Scientist: The target is argininosuccinate lyase 2 (argH2) from Mesorhizobium japonicum: ATELQRHSIPIPETWLATSIRDVENILAHGTLPVVVKPVSGSGSSGVRLCDSAAAAIAGFNSAKSVLQDQVDLPSPDILIQQYVEGKEYSAEIIAYDGKLHCLGILAKHKGPPPCFVEVGHDFPAPLLEPSLQELASFASGAVSALGLEFGPAHVEFVITESGPVIIEVNPRLAGGMIPVMLSHALGTSILDMVIRLYA

The starting antibody Fv, numbered sequentially along each chain, is: VH: QITLKESGPTLVKPTQTLTLTCTVSGFSLGSTGMHWIRQPPGKALEWLGVIWEGEITYYNAAFMSRLTITKDNSKNQVVLTMNNMDPVDTATYYCARKQYLVGYFDYWGQGTLVTVSS VL: DIQMTQSPSSLSASVGDRVTITCKASQDIRNYVAWYQQKPGKAPKLLIYDASRLETGVPDRFSGSGYGTDFTFTISSLQPEDIATYFCQQYYNLPYTFGQGTKLEIK

Predicted structure:
Amino acid sequence: ATELQRHSIPIPETWLATSIRDVENILAHGTLPVVVKPVSGSGSSGVRLCDSAAAAIAGFNSAKSVLQDQVDLPSPDILIQQYVEGKEYSAEIIAYDGKLHCLGILAKHKGPPPCFVEVGHDFPAPLLEPSLQELASFASGAVSALGLEFGPAHVEFVITESGPVIIEVNPRLAGGMIPVMLSHALGTSILDMVIRLYA
Amino acid sequence: QITLKESGPTLVKPTQTLTLTCTVSGFSLGSTGMHWIRQPPGKALEWLGVIWEGEITYYNAAFMSRLTITKDNSKNQVVLTMNNMDPVDTATYYCARKQYLVGYFDYWGQGTLVTVSS
Amino acid sequence: DIQMTQSPSSLSASVGDRVTITCKASQDIRNYVAWYQQKPGKAPKLLIYDASRLETGVPDRFSGSGYGTDFTFTISSLQPEDIATYFCQQYYNLPYTFGQGTKLEIK
Repeated sequence: ATELQRHSIPIPETWLATSIRDVENILAHGTLPVVVKPVSGSGSSGVRLCDSAAAAIAGFNSAKSVLQDQVDLPSPDILIQQYVEGKEYSAEIIAYDGKLHCLGILAKHKGPPPCFVEVGHDFPAPLLEPSLQELASFASGAVSALGLEFGPAHVEFVITESGPVIIEVNPRLAGGMIPVMLSHALGTSILDMVIRLYA
Repeated sequence: QITLKESGPTLVKPTQTLTLTCTVSGFSLGSTGMHWIRQPPGKALEWLGVIWEGEITYYNAAFMSRLTITKDNSKNQVVLTMNNMDPVDTATYYCARKQYLVGYFDYWGQGTLVTVSS
Repeated sequence: DIQMTQSPSSLSASVGDRVTITCKASQDIRNYVAWYQQKPGKAPKLLIYDASRLETGVPDRFSGSGYGTDFTFTISSLQPEDIATYFCQQYYNLPYTFGQGTKLEIK
């Protein structure tokens, strides 16, 4: 988040909370609604939209429960993030030989608030080709700003009325069925491509 | 108060390279793509290309062998370079921007007329 | 490349007249059409987007319609300040392409 801000890449305001008191202190500054989520996790596990202090405390406890199921976490921190409304997309990027290659833009389908359970993905996103090129450039710019020079990256972002906002950049292949979907759609194995990068 | 302004030479000899600079203010170059569009005298506008927010470029195939678009976010500048100029390239050159994910242009520079003659 | 064919190339009308300009796309471009006004020596000004939606601050005497390949731009009651060249643009795909323009004059 901080590195993205140094490069003027839009991100939502984000805080760390380790206790219910932290949640109360963050909300005392009047920023609702918020999204409460575990520091790490897959899909929408433990993610909750909260429009009140009571909902945020419940979301904190739920997200903490998700982290407690992960045995190797060094810190049970919970993220509290200003809610950013808009359509959600992801990009799968490979960094190689000083270049970034966007393999595709996916539209994410989420369940209803407050939990936003991931329910599916569309590849390619149902957008015009110039729009897909613009999103690919935005996502690649975020990966470049973080200094990733080699390997896969999974970028999650939201398109708002005022423009794109990065939600998450992960230096890994996407989870779930996304690598299988992309491999089928592109006619080549995404995992095989990644393995060849390290050969 | 969004502004775009083209600057550069107004006269270029055939075969020379044209370099034009678009200087912007009132917005961040990281937040939108920047486009170059030209208008030959008395003729239709021609879209030349774009440099997107993340610096990926796309050029009109008719010009791509001679065209380069770059940018410098710290200087708020986008640069058009076009090699091997010919008298048919005489036109008013505009930089333009659009809102995110749309394809129509809400802000244009004033334009600069570039004449290519010997 | 998607060609935009505009007609007429020039038009002369009186103040108060209804003026109609058309564009035809070489393929189905749904409603991804914009219309611009360009006065001599000036940059184009956006009037209409998505075939029929009015840009903020544009007088409601300007309108547009169409879907697919055939698009129409209309000035319902021509005003003296409307002397300009008008043209369409498709943004369905790259390269973006423009109609050749219609020069509008007042009698």

Colleague: Every structure and outcome here is a computed prediction, not a laboratory measurement.

Scientist: VH Y100 rests against target E134, I159 and P164. Does Y100K reduce affinity?

Colleague: Yes, predicted affinity falls sharply, and no reliable pose emerges. Lysine probably makes a poor substitute for a ring on this largely nonpolar patch. The starting design remains the reference, our best so far.

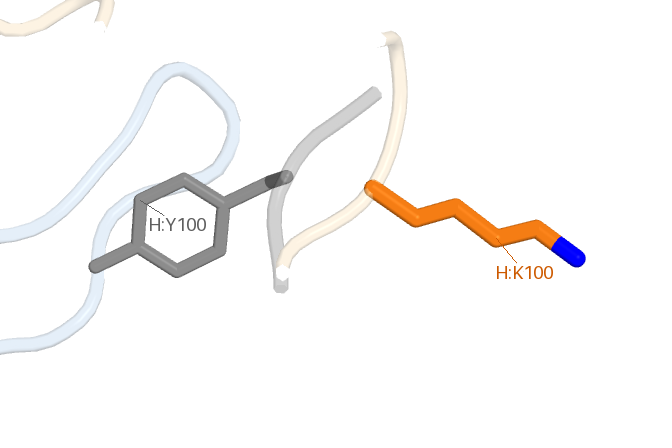
VH Y100K is shown alone, with the old side chain gray and the new one orange; target residues, where drawn in close-ups, are blue. Each close-up shows one of several predicted models, with close polar atoms joined by dashes; a bond that most other predictions lack is treated as absent in the text.

Scientist: VH K98 forms a salt bridge with target E134. VH L101 hydrogen-bonds to that glutamate through its backbone and touches target L135 and I159. Should K98R with L101N keep, gain or lose binding?

Colleague: It is expected to lose a great deal, with no dependable pose. Arginine keeps the charge but may fit differently, while asparagine gives up nonpolar surface. Either could be responsible.

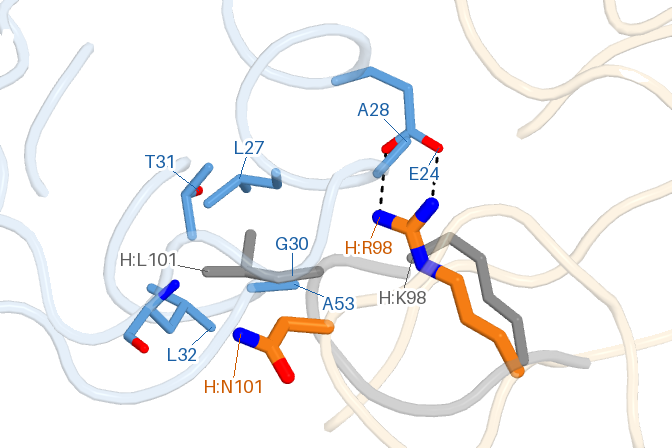
VH K98R and L101N are shown with target residues including L27, G30 and L32.

Scientist: VH I56 touches target S137, and VH Y100 meets target E134, I159 and P164. What do I56T and Y100W together mean for engagement?

Colleague: Stronger engagement is predicted, and this mutant becomes the reference. Threonine hydrogen-bonds to target S137. Tryptophan keeps tyrosine's contacts and adds target L135 and F138, while VH S31 now reaches target P164. Both the hydroxyl pairing and the broader ring plausibly help, though their shares cannot be separated.

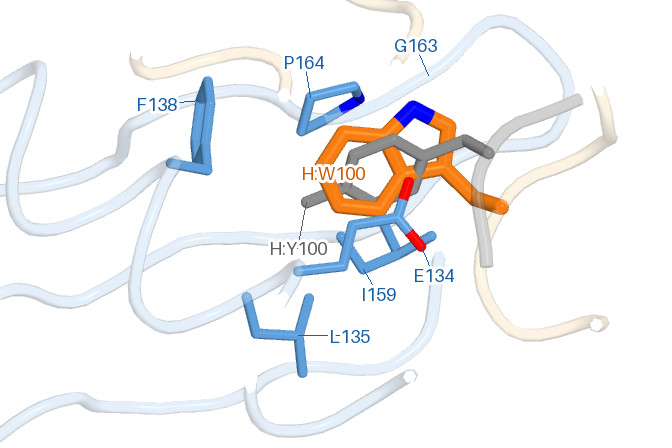
VH Y100W is shown among target E134, L135, F138, I159 and P164.

Scientist: VH T32 has no consistent contact, while VH L101 now lies against target Y89, L127, S131, L135 and I159. Does T32I with L101N reduce affinity?

Colleague: Yes, modelled affinity decreases. The antibody adopts another pose, with VH N101 touching target G30 and L32 and making a backbone-to-backbone hydrogen bond with that glycine. VH I32 finds no steady partner. Losing leucine's hydrophobic fit is a likely cause, though it isn't isolated.

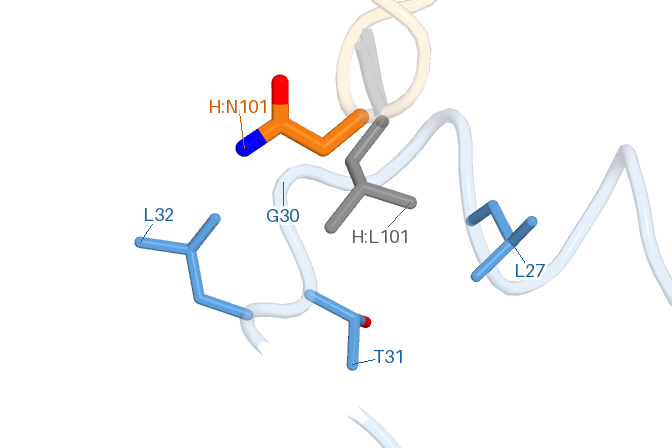
VH L101N is shown with target L27, G30, T31 and L32.

Scientist: VL Y96 sits against target P130. Is VL Y96V, paired with T32F at that unengaged VH position, expected to keep, gain or lose binding?

Colleague: The prediction is a heavy loss, without a convincing pose. Aromatic rings stack well on proline, and valine may be too short to reach, but the new phenylalanine could also contribute.

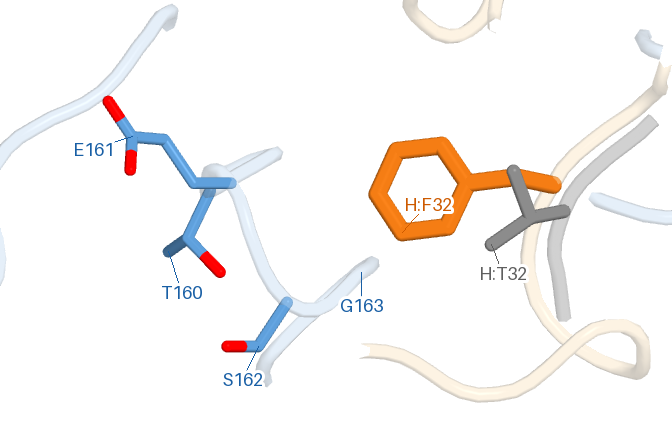
VH T32F is shown beside target T160 through G163.

Scientist: VH W52 hydrogen-bonds to target Q133 and lies along Q133, E134 and S137 on that helix. VH L101 occupies the patch around target L135 and I159. Predict the consequence of W52L with L101D.

Colleague: Much weaker engagement is expected, and the pose is unresolved. Leucine lacks tryptophan's broad face and hydrogen-bond donor, while aspartate brings charge to a mostly nonpolar site. Both probably cost something.

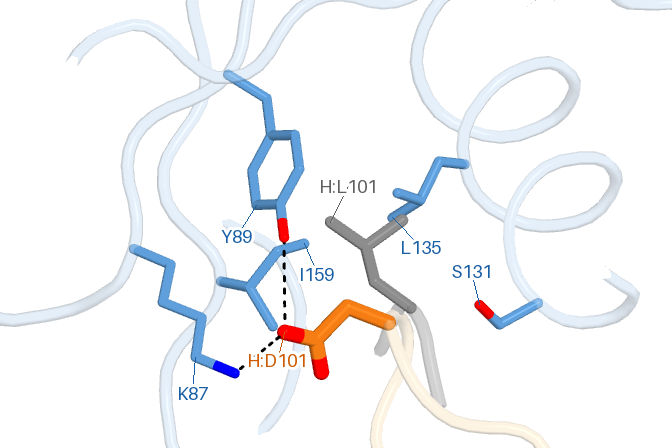
VH L101D is shown with target K87, Y89, S131, L135 and I159.

Scientist: VH T32 still lacks a partner, and VH E55 only grazes target S137. Does T32Y with E55G reduce affinity?

Colleague: No, predicted affinity increases, making this the reference. Tyrosine settles against target S162 and G163 and hydrogen-bonds to their backbone, while glycine stays marginal to target S137. VH E53 gains contact with target F138, and VH L101 loses target L135. Tyrosine's reach to the loop may explain the gain, though removing a negative charge near an acidic surface could help too.

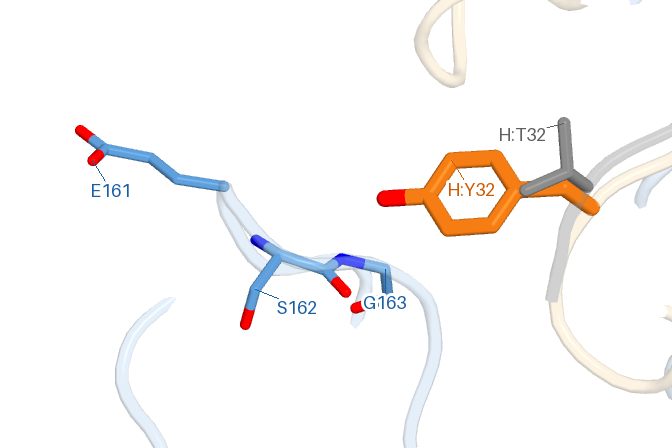
VH T32Y is shown beside target E161, S162 and G163.

Scientist: VH K98 still pairs with target E134. Should K98N keep, gain or lose binding?

Colleague: A large loss is predicted, with no trustworthy pose. Short, neutral asparagine cannot form the salt bridge, so this single edit suggests that the charge pair anchors the interface.

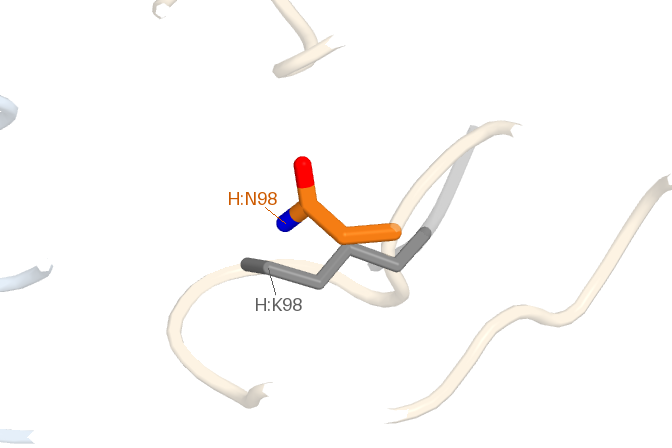
VH K98N is shown on its own.

Scientist: VH E53 touches target F138 and E134, putting two negative charges close together. What does E53G do to engagement?

Colleague: Computed engagement hardly changes, so the reference stays. Glycine just brushes target S137. VH L101 regains target L135 and makes backbone hydrogen bonds to target S131 and E134, but leaves target L127, while VH Y32 loses its packing against target G163. Relieved repulsion may be offset by lost contact.

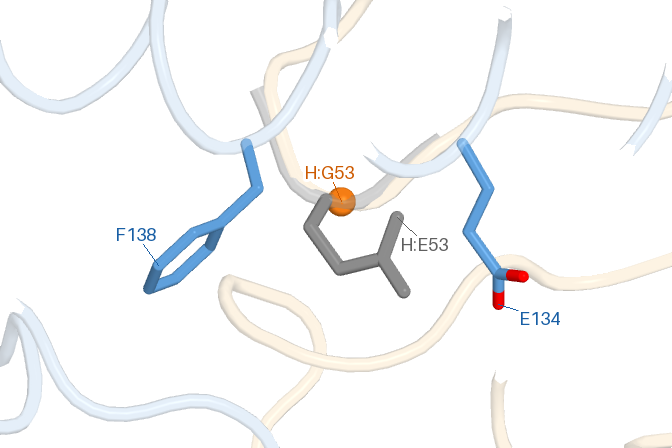
VH E53G is shown with target E134 and F138.

Scientist: Does VH E53A, replacing that same glutamate beside target E134 and F138, reduce affinity?

Colleague: No, modelled affinity seems steady, and the edit is not kept. Alanine skims target S137 and F138, and VH L101 shifts its contacts as it does with glycine. Removing the charge alone apparently isn't enough.

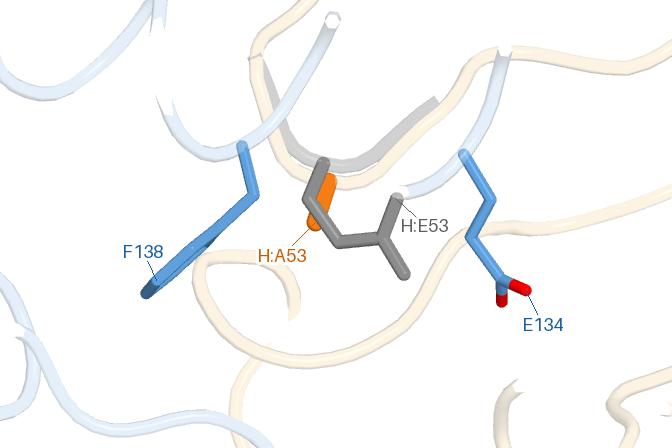
VH E53A is shown with target E134 and F138.

Scientist: And is VH E53S, next to the same two target residues, expected to keep, gain or lose binding?

Colleague: It is predicted to gain slightly, and becomes the reference. Serine lightly touches target S137 and F138. VH L101 trades target L127 for L135 and makes a backbone hydrogen bond to target E134. A small polar group may ease repulsion while suiting this edge, but the contacts don't explain its lead over glycine and alanine.

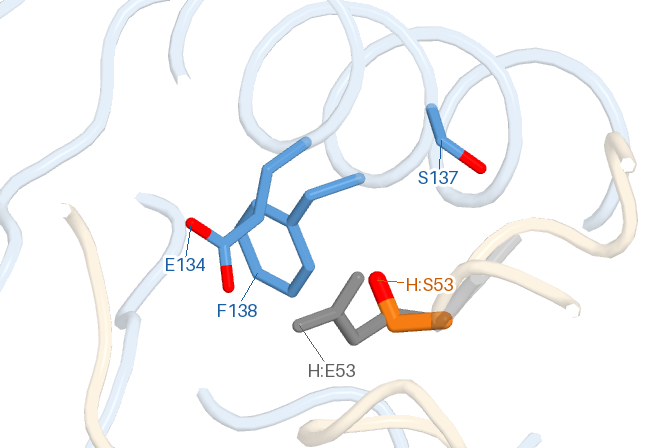
VH E53S is shown with target E134, S137 and F138.

Scientist: VH Q99 scarcely reaches target E134 and E161, whereas VH W100 covers target E134, L135, F138, I159 and P164. Predict the effect of Q99K with W100M.

Colleague: Far weaker engagement is expected, with no settled pose. Flexible methionine probably cannot replace the wide, flat ring. Lysine might seem suited to the nearby glutamates, but its own effect is unknown.

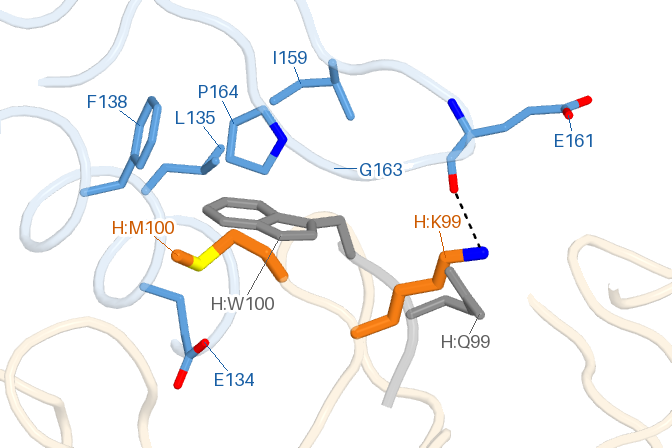
VH Q99K and W100M are shown with target residues including E134, F138, I159 and E161.

Scientist: VH S31 contacts target P164, and VH Y58 leans on target Q133. Does S31L with Y58D reduce affinity?

Colleague: No, predicted affinity is about level, and the reference stands. Leucine touches both target P10 and P164, but aspartate hardly reaches target Q133. VH Y32 also loses target G163, and VH W52 its hydrogen bond to target Q133. Gains and losses may cancel.

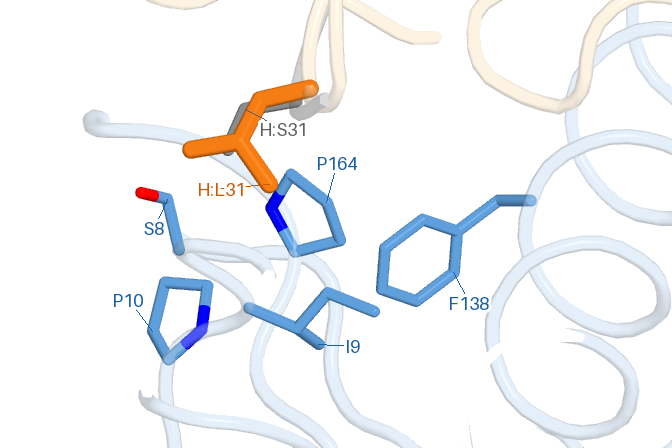
VH S31L is shown with target S8, I9, P10, F138 and P164.

Scientist: VH Y32 hydrogen-bonds to the backbone of target S162 and G163, and VL Y32 touches target L128. Should VH Y32Q with VL Y32V keep, gain or lose binding?

Colleague: It is expected to keep it, and neither edit carries forward. Glutamine only grazes the loop, while valine still meets target L128. VH S28 gains a hydrogen bond to the backbone of target S8, and VH S31 reaches target P10, which may compensate.

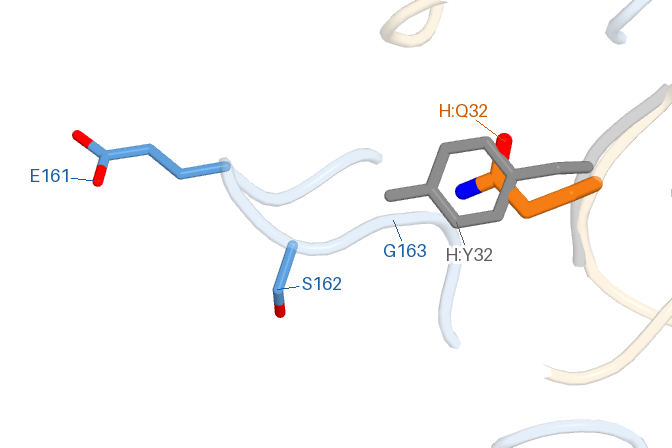
VH Y32Q is shown beside target E161, S162 and G163.

Scientist: Which design ranks best overall?

Colleague: The one carrying VH T32Y, E53S, E55G, I56T and Y100W: VH: QITLKESGPTLVKPTQTLTLTCTVSGFSLGSYGMHWIRQPPGKALEWLGVIWSGGTTYYNAAFMSRLTITKDNSKNQVVLTMNNMDPVDTATYYCARKQWLVGYFDYWGQGTLVTVSS VL: DIQMTQSPSSLSASVGDRVTITCKASQDIRNYVAWYQQKPGKAPKLLIYDASRLETGVPDRFSGSGYGTDFTFTISSLQPEDIATYFCQQYYNLPYTFGQGTKLEIK

Its predicted binding is far better than the starting design's, with moderate confidence in the modelled interface.

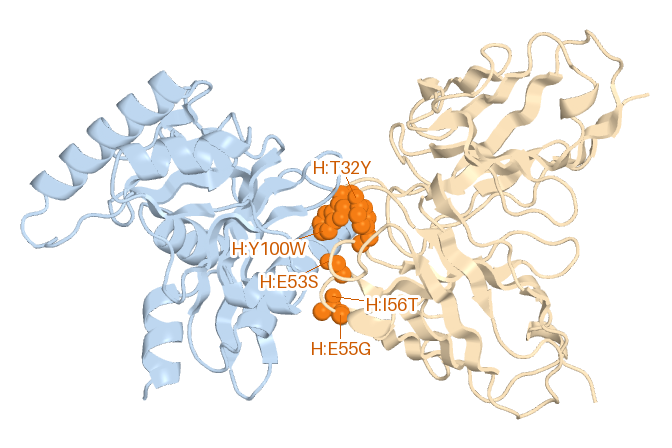
The final complex is shown with the target pale blue, the binder pale orange and the side chains that differ from the start as orange spheres.

Scientist: What does this target want from a binder?

Colleague: The predictions favor a core built on CDR-H3: lysine at VH 98 to pair with target E134, tryptophan at VH 100 across target L135, F138, I159 and P164, and hydrophobic leucine at VH 101. Around it, they favor VH W52 and a hydroxyl at VH 56 along the target helix bearing Q133 and S137, and aromatic VL Y96 over target P130. Much of that evidence comes from paired edits.

The edges look more tolerant. Serine is narrowly preferred at VH 53, and tyrosine at VH 32 reaches the target's loop backbone but appears replaceable. The predictions argue against giving up the salt bridge, removing the ring at VH 100, or putting polar or charged side chains at VH 101.